# Nanobody variants against an MmcQ/YjbR family protein

The target is an MmcQ/YjbR family DNA-binding protein from Lactococcus; the sequence shown may be one domain of it.

Target sequence: MEKQELIDFCLSLGPTYVDYPFKKNDGSTDTTVVRHLKNKKIFALISERPKDKKDPLKEEVDLIIALKQKPELSEELRENFKAIEPAWHVNKTHWNDVYINSDMEDESIQKLISQSYELIRPKK

Starting nanobody, numbered sequentially along the chain: QVQLVESGGGLVQAGGSLRLSCGASGTGIILLGPGWYRQASGKQRELVASIFLMELTKYADSVKGRFTISRDNAKNTVYLQMNSLKPEDTAVYYCKARVLRGSSKEDYWGQGTQVTVSS

Modelled complex:
């Protein structure tokens, strides 16, 4: 799954929009966030992570989406998929970084995106 | 206390199909990551398929597209539909699950069911 396909899937879930809150000094951004329209809360953060952080000339990256999951699912995923790590950039319980081109199928990743969307959905 | 019981094994010709079932006994239990493992004679036990919450699945590469795992939570039962069987699928198939009961979380294995695929 490519980055734009991932963004498109997130936007297809309902009234949502993309935002770029984390600008670099050169005006570029490496993180796309997807928010619910009504409450403006982030349910997905899409970024690229260098495979070798110590080599700045290396251009190989991993495509990653950070998502919120229910606690019991989050625990299962971390134990059973290389693709799933605790989220590095989000100070919230039960957020995971999901590596897109790893051992989790695209259809499963889409289910995780849908759960994050629903967990953060405006209530009432 | 909790028992996992496999059924549906047997002898089948190459290209044939079998459906394995694994029933969990007990009340007030939740199955976490139930799945199927297999062990051919003289080899290590290997994962065949697992099913997680939200019906997320994981398959061994050797069975992708041929085997389908599913579950019925109301019956505490896990199924493995095995199509296009090959002689190399011959093994004892074991059901495994982590069982949540109250605050307890323990792994259980079934006794195994033999699958034999003749050429």
């Amino acid at each position: 799954m490519e980055k734009q396909e991932l963004i498109d899937f997130c936007l297809s879930l309902g009234p949502t929009y993309v935002d770029y809150p984390f600008k670099k000094n050169d005006g570029s951004t490496d993180t796309t966030v997807v928010r619910h329209l009504k409450n403006k809360k982030i349910f997905a953060l899409i970024s690229e992570r260098p495979k070798d952080k110590k080599d700045p000339l290396k251009e190989e990256v991993d495509l990653i989406i950070a998502l919120k999951q229910k606690p019991e699912l989050s625990e299962e995923l971390r134990e059973n998929f290389k693709a799933i790590e605790p989220a590095w950039h989000v100070n919230k319980t039960h957020w995971n970084d999901v590596y897109i081109n790893s051992d989790m199928e695209d259809e499963s990743i889409q289910k995780l995106i849908s759960q994050s969307y629903e967990l953060i959905r405006p209530k009432k | 206390q909790v028992q996992l019981v496999e059924s549906g094994g047997g002898l089948v010709q190459a290209g044939g199909s079998l459906r394995l079932s694994c029933g969990a006994s007990g009340t007030g239990i939740i199955l976490l990551g139930p799945g199927w493992y297999r062990q051919a004679s003289g080899k290590q036990r290997e994962l065949v398929a697992s099913i997680f919450l939200m019906e997320l699945t994981k398959y061994a590469d050797s069975v992708k597209g041929r085997f389908t795992i599913s579950r019925d939570n109301a019956k505490n039962t896990v199924y493995l539909q095995m199509n296009s069987l090959k002689p190399e699928d011959t093994a004892v198939y074991y059901c495994k699950a982590r069982v949540l009961r109250g605050s307890s979380k323990e792994d259980y294995w079934g006794q195994g069911t033999q699958v034999t695929v003749s050429s």

Every structure and every verdict on this page is computed, and no experiment stands behind any of them.

## 1. F52Y, T57W, K58T

All three substitutions fall in CDR2. In the starting design, F52 packs against the target's E76, N80 and F81, while T57 only grazes F81 and S108. The side chain of K58 does more: it hydrogen-bonds to the backbone of N80, lies against F81 and forms a salt bridge with D103.

Of the two, the starting design and the F52Y, T57W, K58T variant, the better predicted binder is the starting design, by a wide margin. It remains the best design so far. The model does not place the new side chains reliably, so their contacts cannot be read. A likely factor is K58T, since threonine has no charge to offer D103.

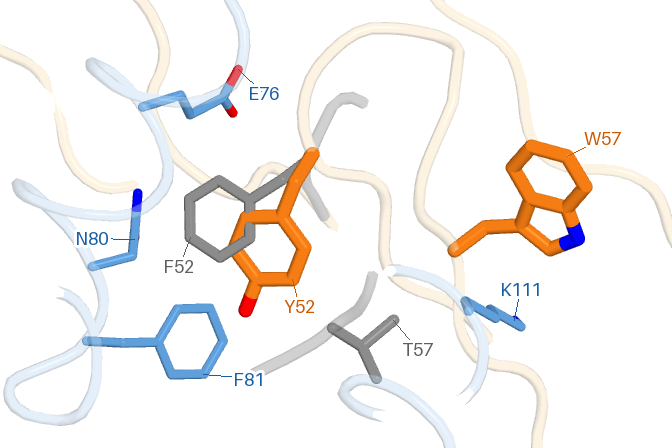
F52Y and T57W in close-up, with the old side chains in gray, the new ones in orange and the target's E76, N80, F81 and K111 in blue. Here and below, any dashes link polar atoms that lie close in one sampled model; the text counts only contacts that most of the models share.

## 2. G33L, L56S

G33 sits in CDR1, where its backbone hydrogen-bonds to the target's E76. L56, in CDR2, packs against S108, K111 and L112.

The predicted consequence of G33L with L56S for complex formation is a large loss, and the starting design stays the best. The variant's interface is too uncertain to list new contacts. Serine is smaller and more polar than leucine, so it probably gives up much of the packing at 56, but the effect of G33L cannot be separated from this.

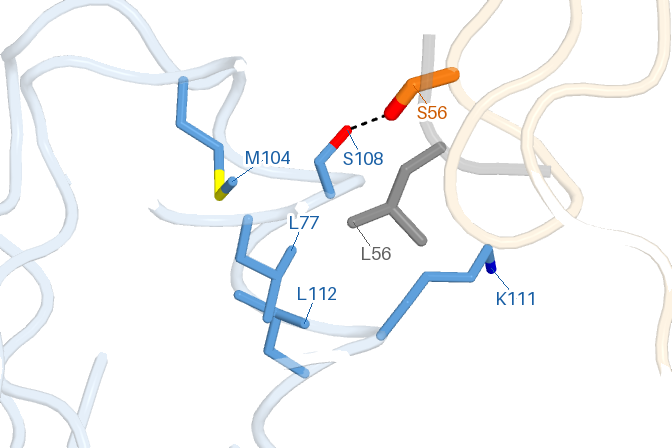
L56S in close-up, with the target's L77, M104, S108, K111 and L112.

## 3. G33K, L56G, K58P

The same two positions change again, this time to lysine and glycine, and K58 becomes proline. The residues being replaced are G33, with its backbone hydrogen bond to E76; L56, packed on S108, K111 and L112; and K58, which holds N80, F81 and D103.

The computed verdict on this variant is strongly detrimental, and none of its substitutions is kept. No dependable position emerges for the new residues. Proline cannot supply the positive charge that K58 presents to D103, which may explain part of the drop.

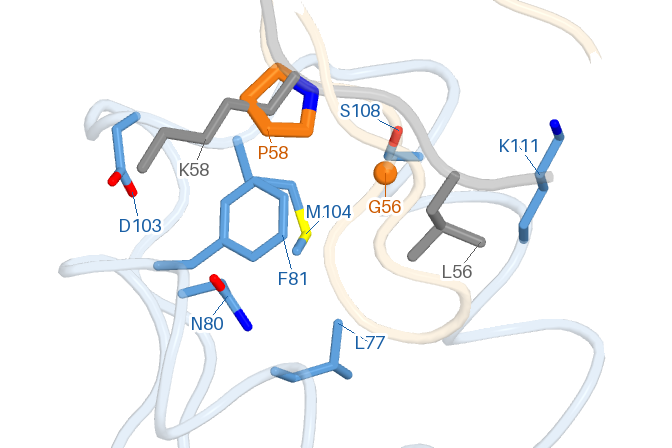
L56G and K58P, with the variant laid onto the earlier design's pose, near the target's L77, N80, F81, D103, M104, S108 and K111.

## 4. F52P, L56G

Both substitutions are in CDR2. F52 covers the target's E76, N80 and F81; L56 covers S108, K111 and L112.

This variant is classed as affinity-reducing by prediction, a clear step down though not among the most severe. The starting design is still the best. The modelled contacts are not firm enough to interpret. The simplest inference is lost hydrophobic surface: glycine has no side chain to pack, and proline has no aromatic ring.

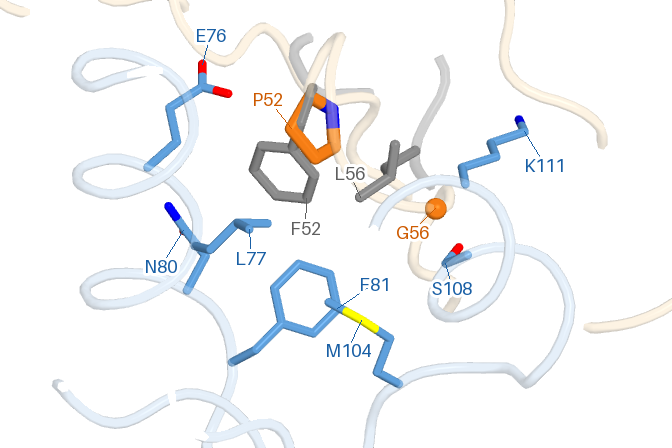
F52P and L56G, with the variant laid onto the earlier design's pose, near the target's E76, L77, N80, F81, M104, S108 and K111.

## 5. L56M, R98Y

L56M swaps one hydrophobic side chain for another against S108, K111 and L112. R98Y is in CDR3, where R98 forms a salt bridge with the target's E79.

Between the starting design and the L56M, R98Y variant, the starting design is expected to bind better, by a plain margin. It carries forward unchanged. Where the two new side chains go is unclear. Losing the positive charge opposite E79 is a plausible cause, although methionine at 56 may contribute.

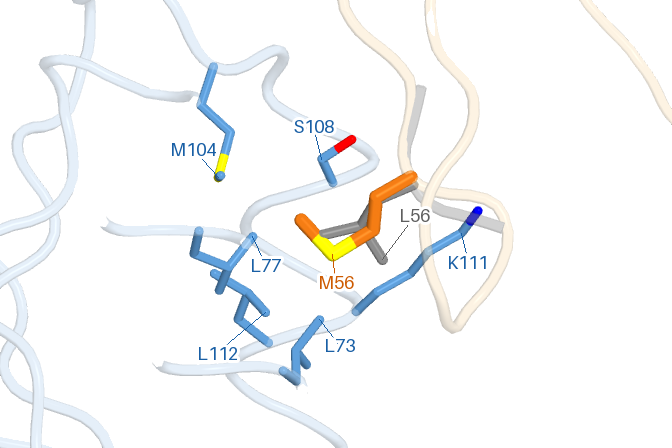
L56M in close-up, with the target's L73, L77, M104, S108, K111 and L112.

## 6. F52W, M54W

Two tryptophans enter CDR2. F52 packs on E76, N80 and F81 of the target, and M54 packs on L73, K111 and Q115.

For complex formation, the modelled consequence of F52W with M54W is a large loss, so the starting design keeps its place. The prediction gives no trustworthy arrangement for either tryptophan. Both new side chains are hydrophobic but bulkier than the ones they replace, so crowding is a reasonable guess.

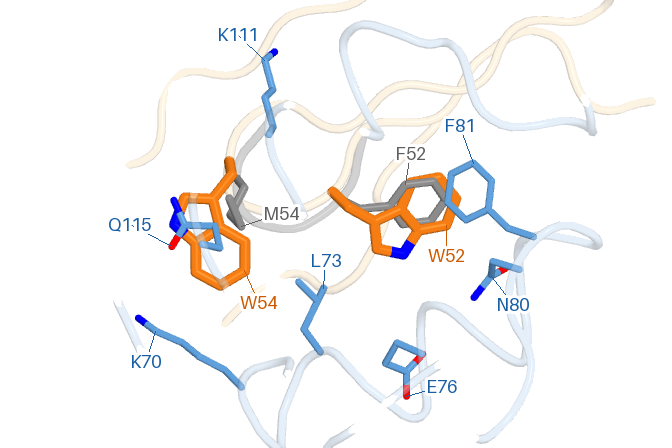
F52W and M54W in close-up, with the target's K70, L73, E76, N80, F81, K111 and Q115.

## 7. L32H, F52K, K58R

L32, in CDR1, just brushes the target's E76. In CDR2, F52 packs on E76, N80 and F81, and K58 bonds to the N80 backbone, lies on F81 and pairs with D103.

The verdict, again computed, is heavily detrimental, and the starting design remains the best. The new contacts are unresolved. K58R keeps the positive charge, so charge at 58 does not account for the result; the loss of the aromatic ring at 52 may matter more.

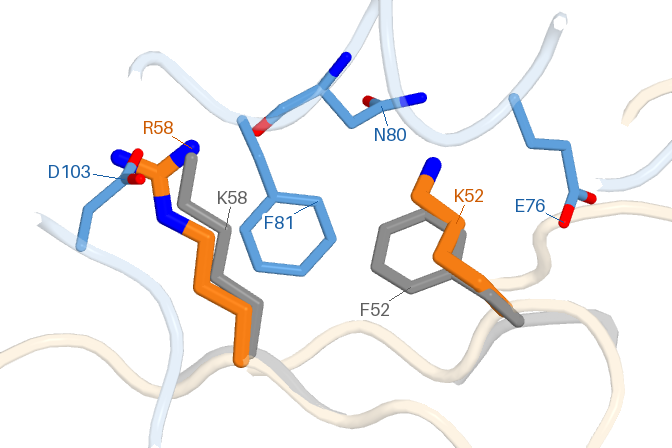
F52K and K58R, with the variant laid onto the earlier design's pose, near the target's E76, N80, F81 and D103.

## 8. I30R, E55D

I30 lies in CDR1 and has no steady contact with the target. E55, in CDR2, makes only slight contact with K111, and E55D keeps its negative charge on a shorter side chain.

The predicted classification is affinity-enhancing, a plain improvement, so both substitutions carry forward into the new best design. R30 now forms a salt bridge with the target's E72, while D55 touches K111 as lightly as before. Elsewhere, the framework residue K64 gains a salt bridge with E105. The added positive charge facing E72 probably helps, though the pair was not tested separately.

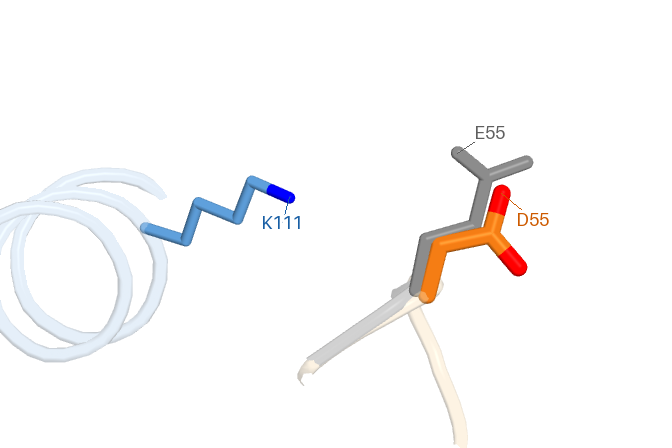
E55D in close-up, with the target's K111.

## 9. F52T, L53R

These CDR2 substitutions are made on the design carrying R30 and D55. F52 still packs on E76, N80 and F81. L53 packs on E72, L73 and E76, and its backbone hydrogen-bonds to E76.

Of the best design so far and the F52T, L53R variant, the former is predicted to be much the better binder. Neither substitution is kept. The variant's contacts cannot be pinned down. An arginine near E72 and E76 might look attractive on charge alone, so the more likely weakness is threonine, which is too small to replace phenylalanine's packing.

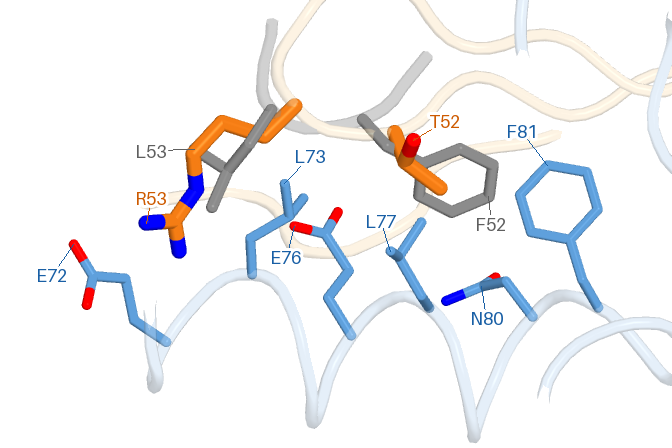
F52T and L53R in close-up, with the target's E72, L73, E76, L77, N80 and F81.

## 10. F52E, R98N, K105I

F52 packs on E76, N80 and F81. In CDR3, R98 pairs with E79, and K105 makes only slight contact with E75 in the current best design.

The expected consequence for complex formation is a large loss, and the design with R30 and D55 stands. No clear set of new contacts results. Each substitution makes the binder more negative or less positive, which probably suits this glutamate-rich surface poorly.

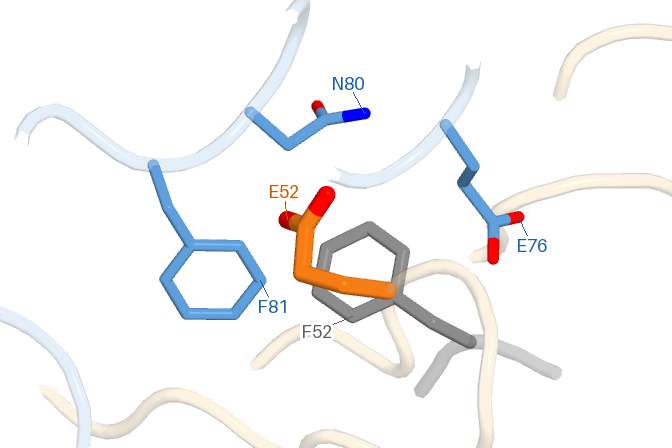
F52E, with the variant laid onto the earlier design's pose, near the target's E76, N80 and F81.

## 11. F52Y, L56I

F52Y returns, now without T57W and K58T, and is joined by L56I. The old residues pack on E76, N80 and F81 (F52) and on S108, K111 and L112 (L56).

The variant is judged beneficial by prediction, a plain gain, and both substitutions carry forward. Y52 keeps all three of F52's packing partners. I56 stays on S108 and L112, leaves K111, and reaches L77 and F81. The backbone of D55 also gains a hydrogen bond to K111. Both new residues preserve the hydrophobic character of the contact, which probably explains why they are tolerated; which one drives the gain is unknown.

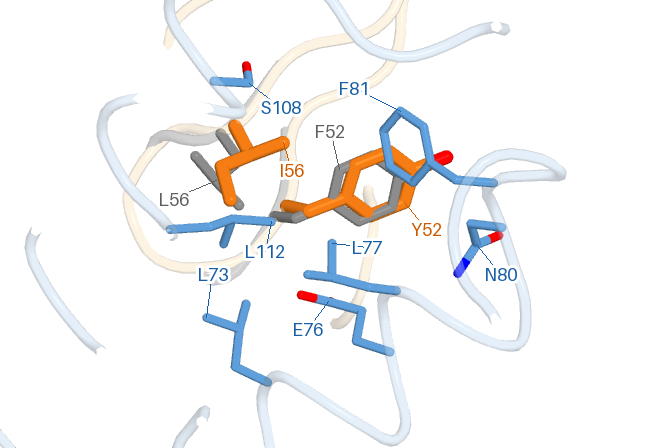
F52Y and L56I in close-up, with the target's L73, E76, L77, N80, F81, S108 and L112.

## 12. L53M, M54E, K58L

L53 packs on E72, L73 and E76 and hydrogen-bonds to E76 through its backbone. M54 packs on L73, K111 and Q115, with a backbone hydrogen bond to K111. K58 keeps its bonds to N80 and D103 and its place on F81.

This variant is classified as strongly affinity-reducing, on prediction alone, and the best design so far does not change. Its new side chains have no settled positions. K58L removes the positive charge beside D103, a likely contributor among three simultaneous changes.

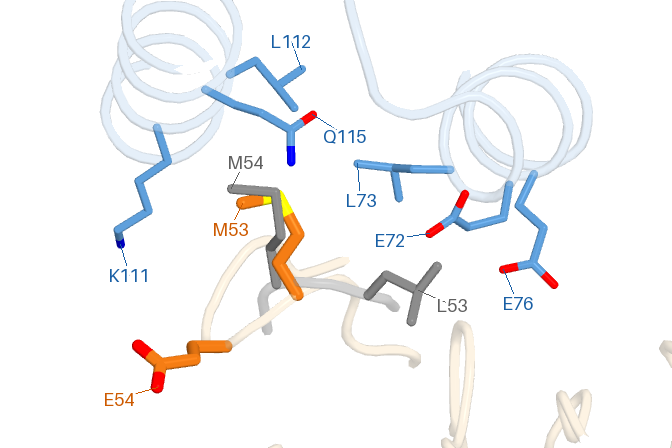
L53M and M54E in close-up, with the target's E72, L73, E76, K111, L112 and Q115.

## 13. L53P, M54L, L100I

L53 and M54 have the same contacts as in the previous trial: E72, L73 and E76 for the first, L73, K111 and Q115 for the second. L100, in CDR3, has no steady contact with the target.

Of the two designs, the better predicted binder is the variant, by a plain margin, and all three substitutions carry forward. P53 retains only L73, and L54 keeps every contact of M54. I100 still has no steady contact. The backbone bond from G33 to E76 disappears, as do Y52's packing on E76 and I56's on L77. In exchange, L32 packs on E72, R98 adds a salt bridge with E76, and K105 forms one with E75. The extra charge pairing may outweigh the lost contacts, but no single substitution can be credited.

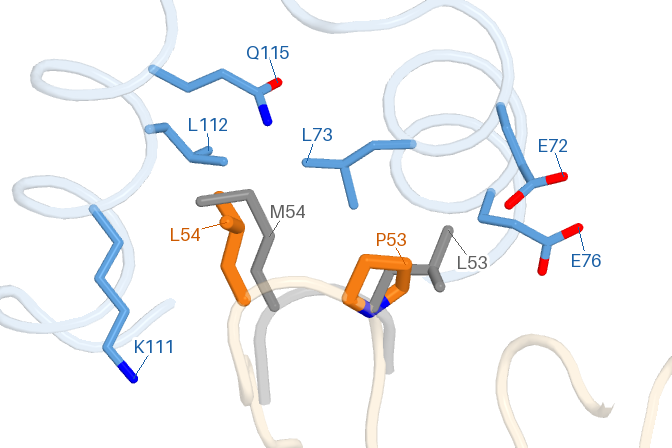
L53P and M54L in close-up, with the target's E72, L73, E76, K111, L112 and Q115.

## 14. I56V, R98G

I56 now packs on F81, S108 and L112. R98 packs on E76 and forms salt bridges with both E76 and E79.

The modelled consequence for complex formation is a large loss, and neither substitution is kept. The resulting contacts are too poorly defined to describe. Glycine removes the positive charge that serves two glutamates, which is probably costly; the slightly smaller valine may also play a part.

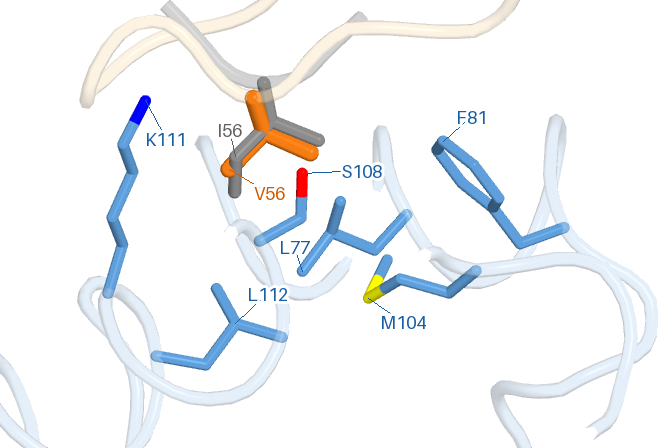
I56V in close-up, with the target's L77, F81, M104, S108, K111 and L112.

## 15. Y52F, L54A

Y52 hydrogen-bonds to N80 and packs on N80 and F81. L54 packs on L73, K111 and Q115, and its backbone bonds to K111.

The computed verdict is severely detrimental, so the design from trial 13 remains the best. Here the contacts can be read. F52 packs on E76, N80 and F81 but lacks the hydrogen bond to N80. A54 only skims K111 and Q115. I56 gains packing on K111, while K58 loses its salt bridge with D103. Alanine is probably too small to fill leucine's place, though Y52F may add to the loss.

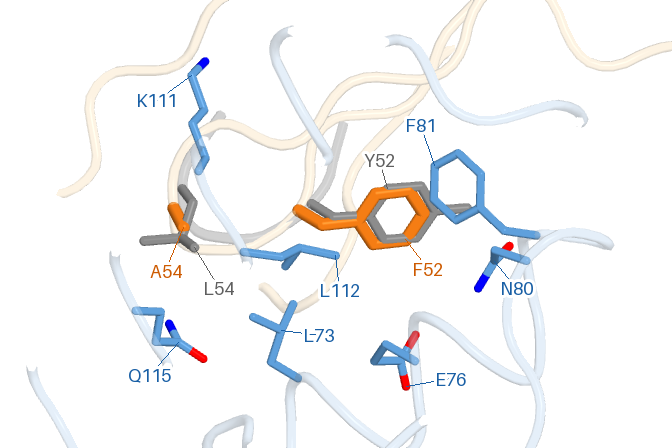
Y52F and L54A in close-up, with the target's L73, E76, N80, F81, K111, L112 and Q115.

## The overall best design

The best design overall is the variant from trial 13, which carries I30R, F52Y, L53P, M54L, E55D, L56I and L100I. It is predicted to bind far better than the starting nanobody.

Final sequence: QVQLVESGGGLVQAGGSLRLSCGASGTGIRLLGPGWYRQASGKQRELVASIYPLDITKYADSVKGRFTISRDNAKNTVYLQMNSLKPEDTAVYYCKARVIRGSSKEDYWGQGTQVTVSS

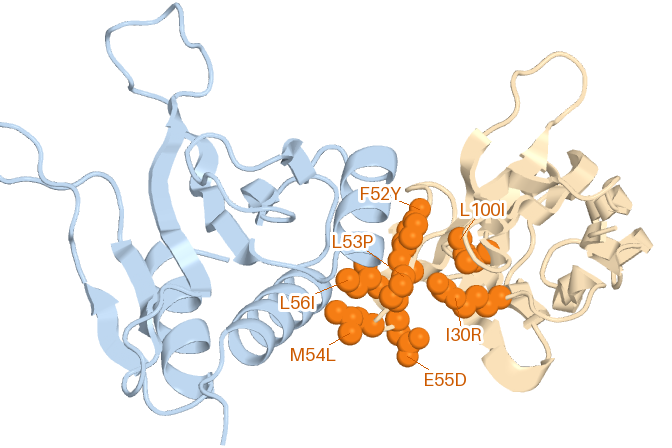
The whole final complex, with the target in pale blue, the binder in pale orange and the side chains that differ from the start as orange spheres.

## What this target wants from a binder

The predictions favor a hydrophobic CDR2 flanked by positive charges. At 52, an aromatic of moderate size suits E76, N80 and F81: phenylalanine and tyrosine both appear in favored designs, while proline, lysine, threonine, glutamate and tryptophan appear only in losing combinations. At 54, leucine or methionine covers L73, K111 and Q115; alanine, glutamate and tryptophan do not fare well. At 56, leucine and isoleucine are favored over serine, glycine, methionine and valine. Position 53 is less clear, since proline is accepted despite making fewer contacts.

Around that core, the target's acidic residues favor basic partners: R30 for E72, K64 for E105, R98 for E76 and E79, and K105 for E75. K58 is best left as lysine, because threonine, proline, leucine and even arginine all occur in losing variants. G33 is also best left alone, although its hydrogen bond is absent from the final design.

The patterns to avoid are lost positive charge, added negative charge near the glutamates, and CDR2 side chains that are much too small or too bulky. Nearly all of these lessons come from substitutions made together, so the share owed to any one position remains uncertain.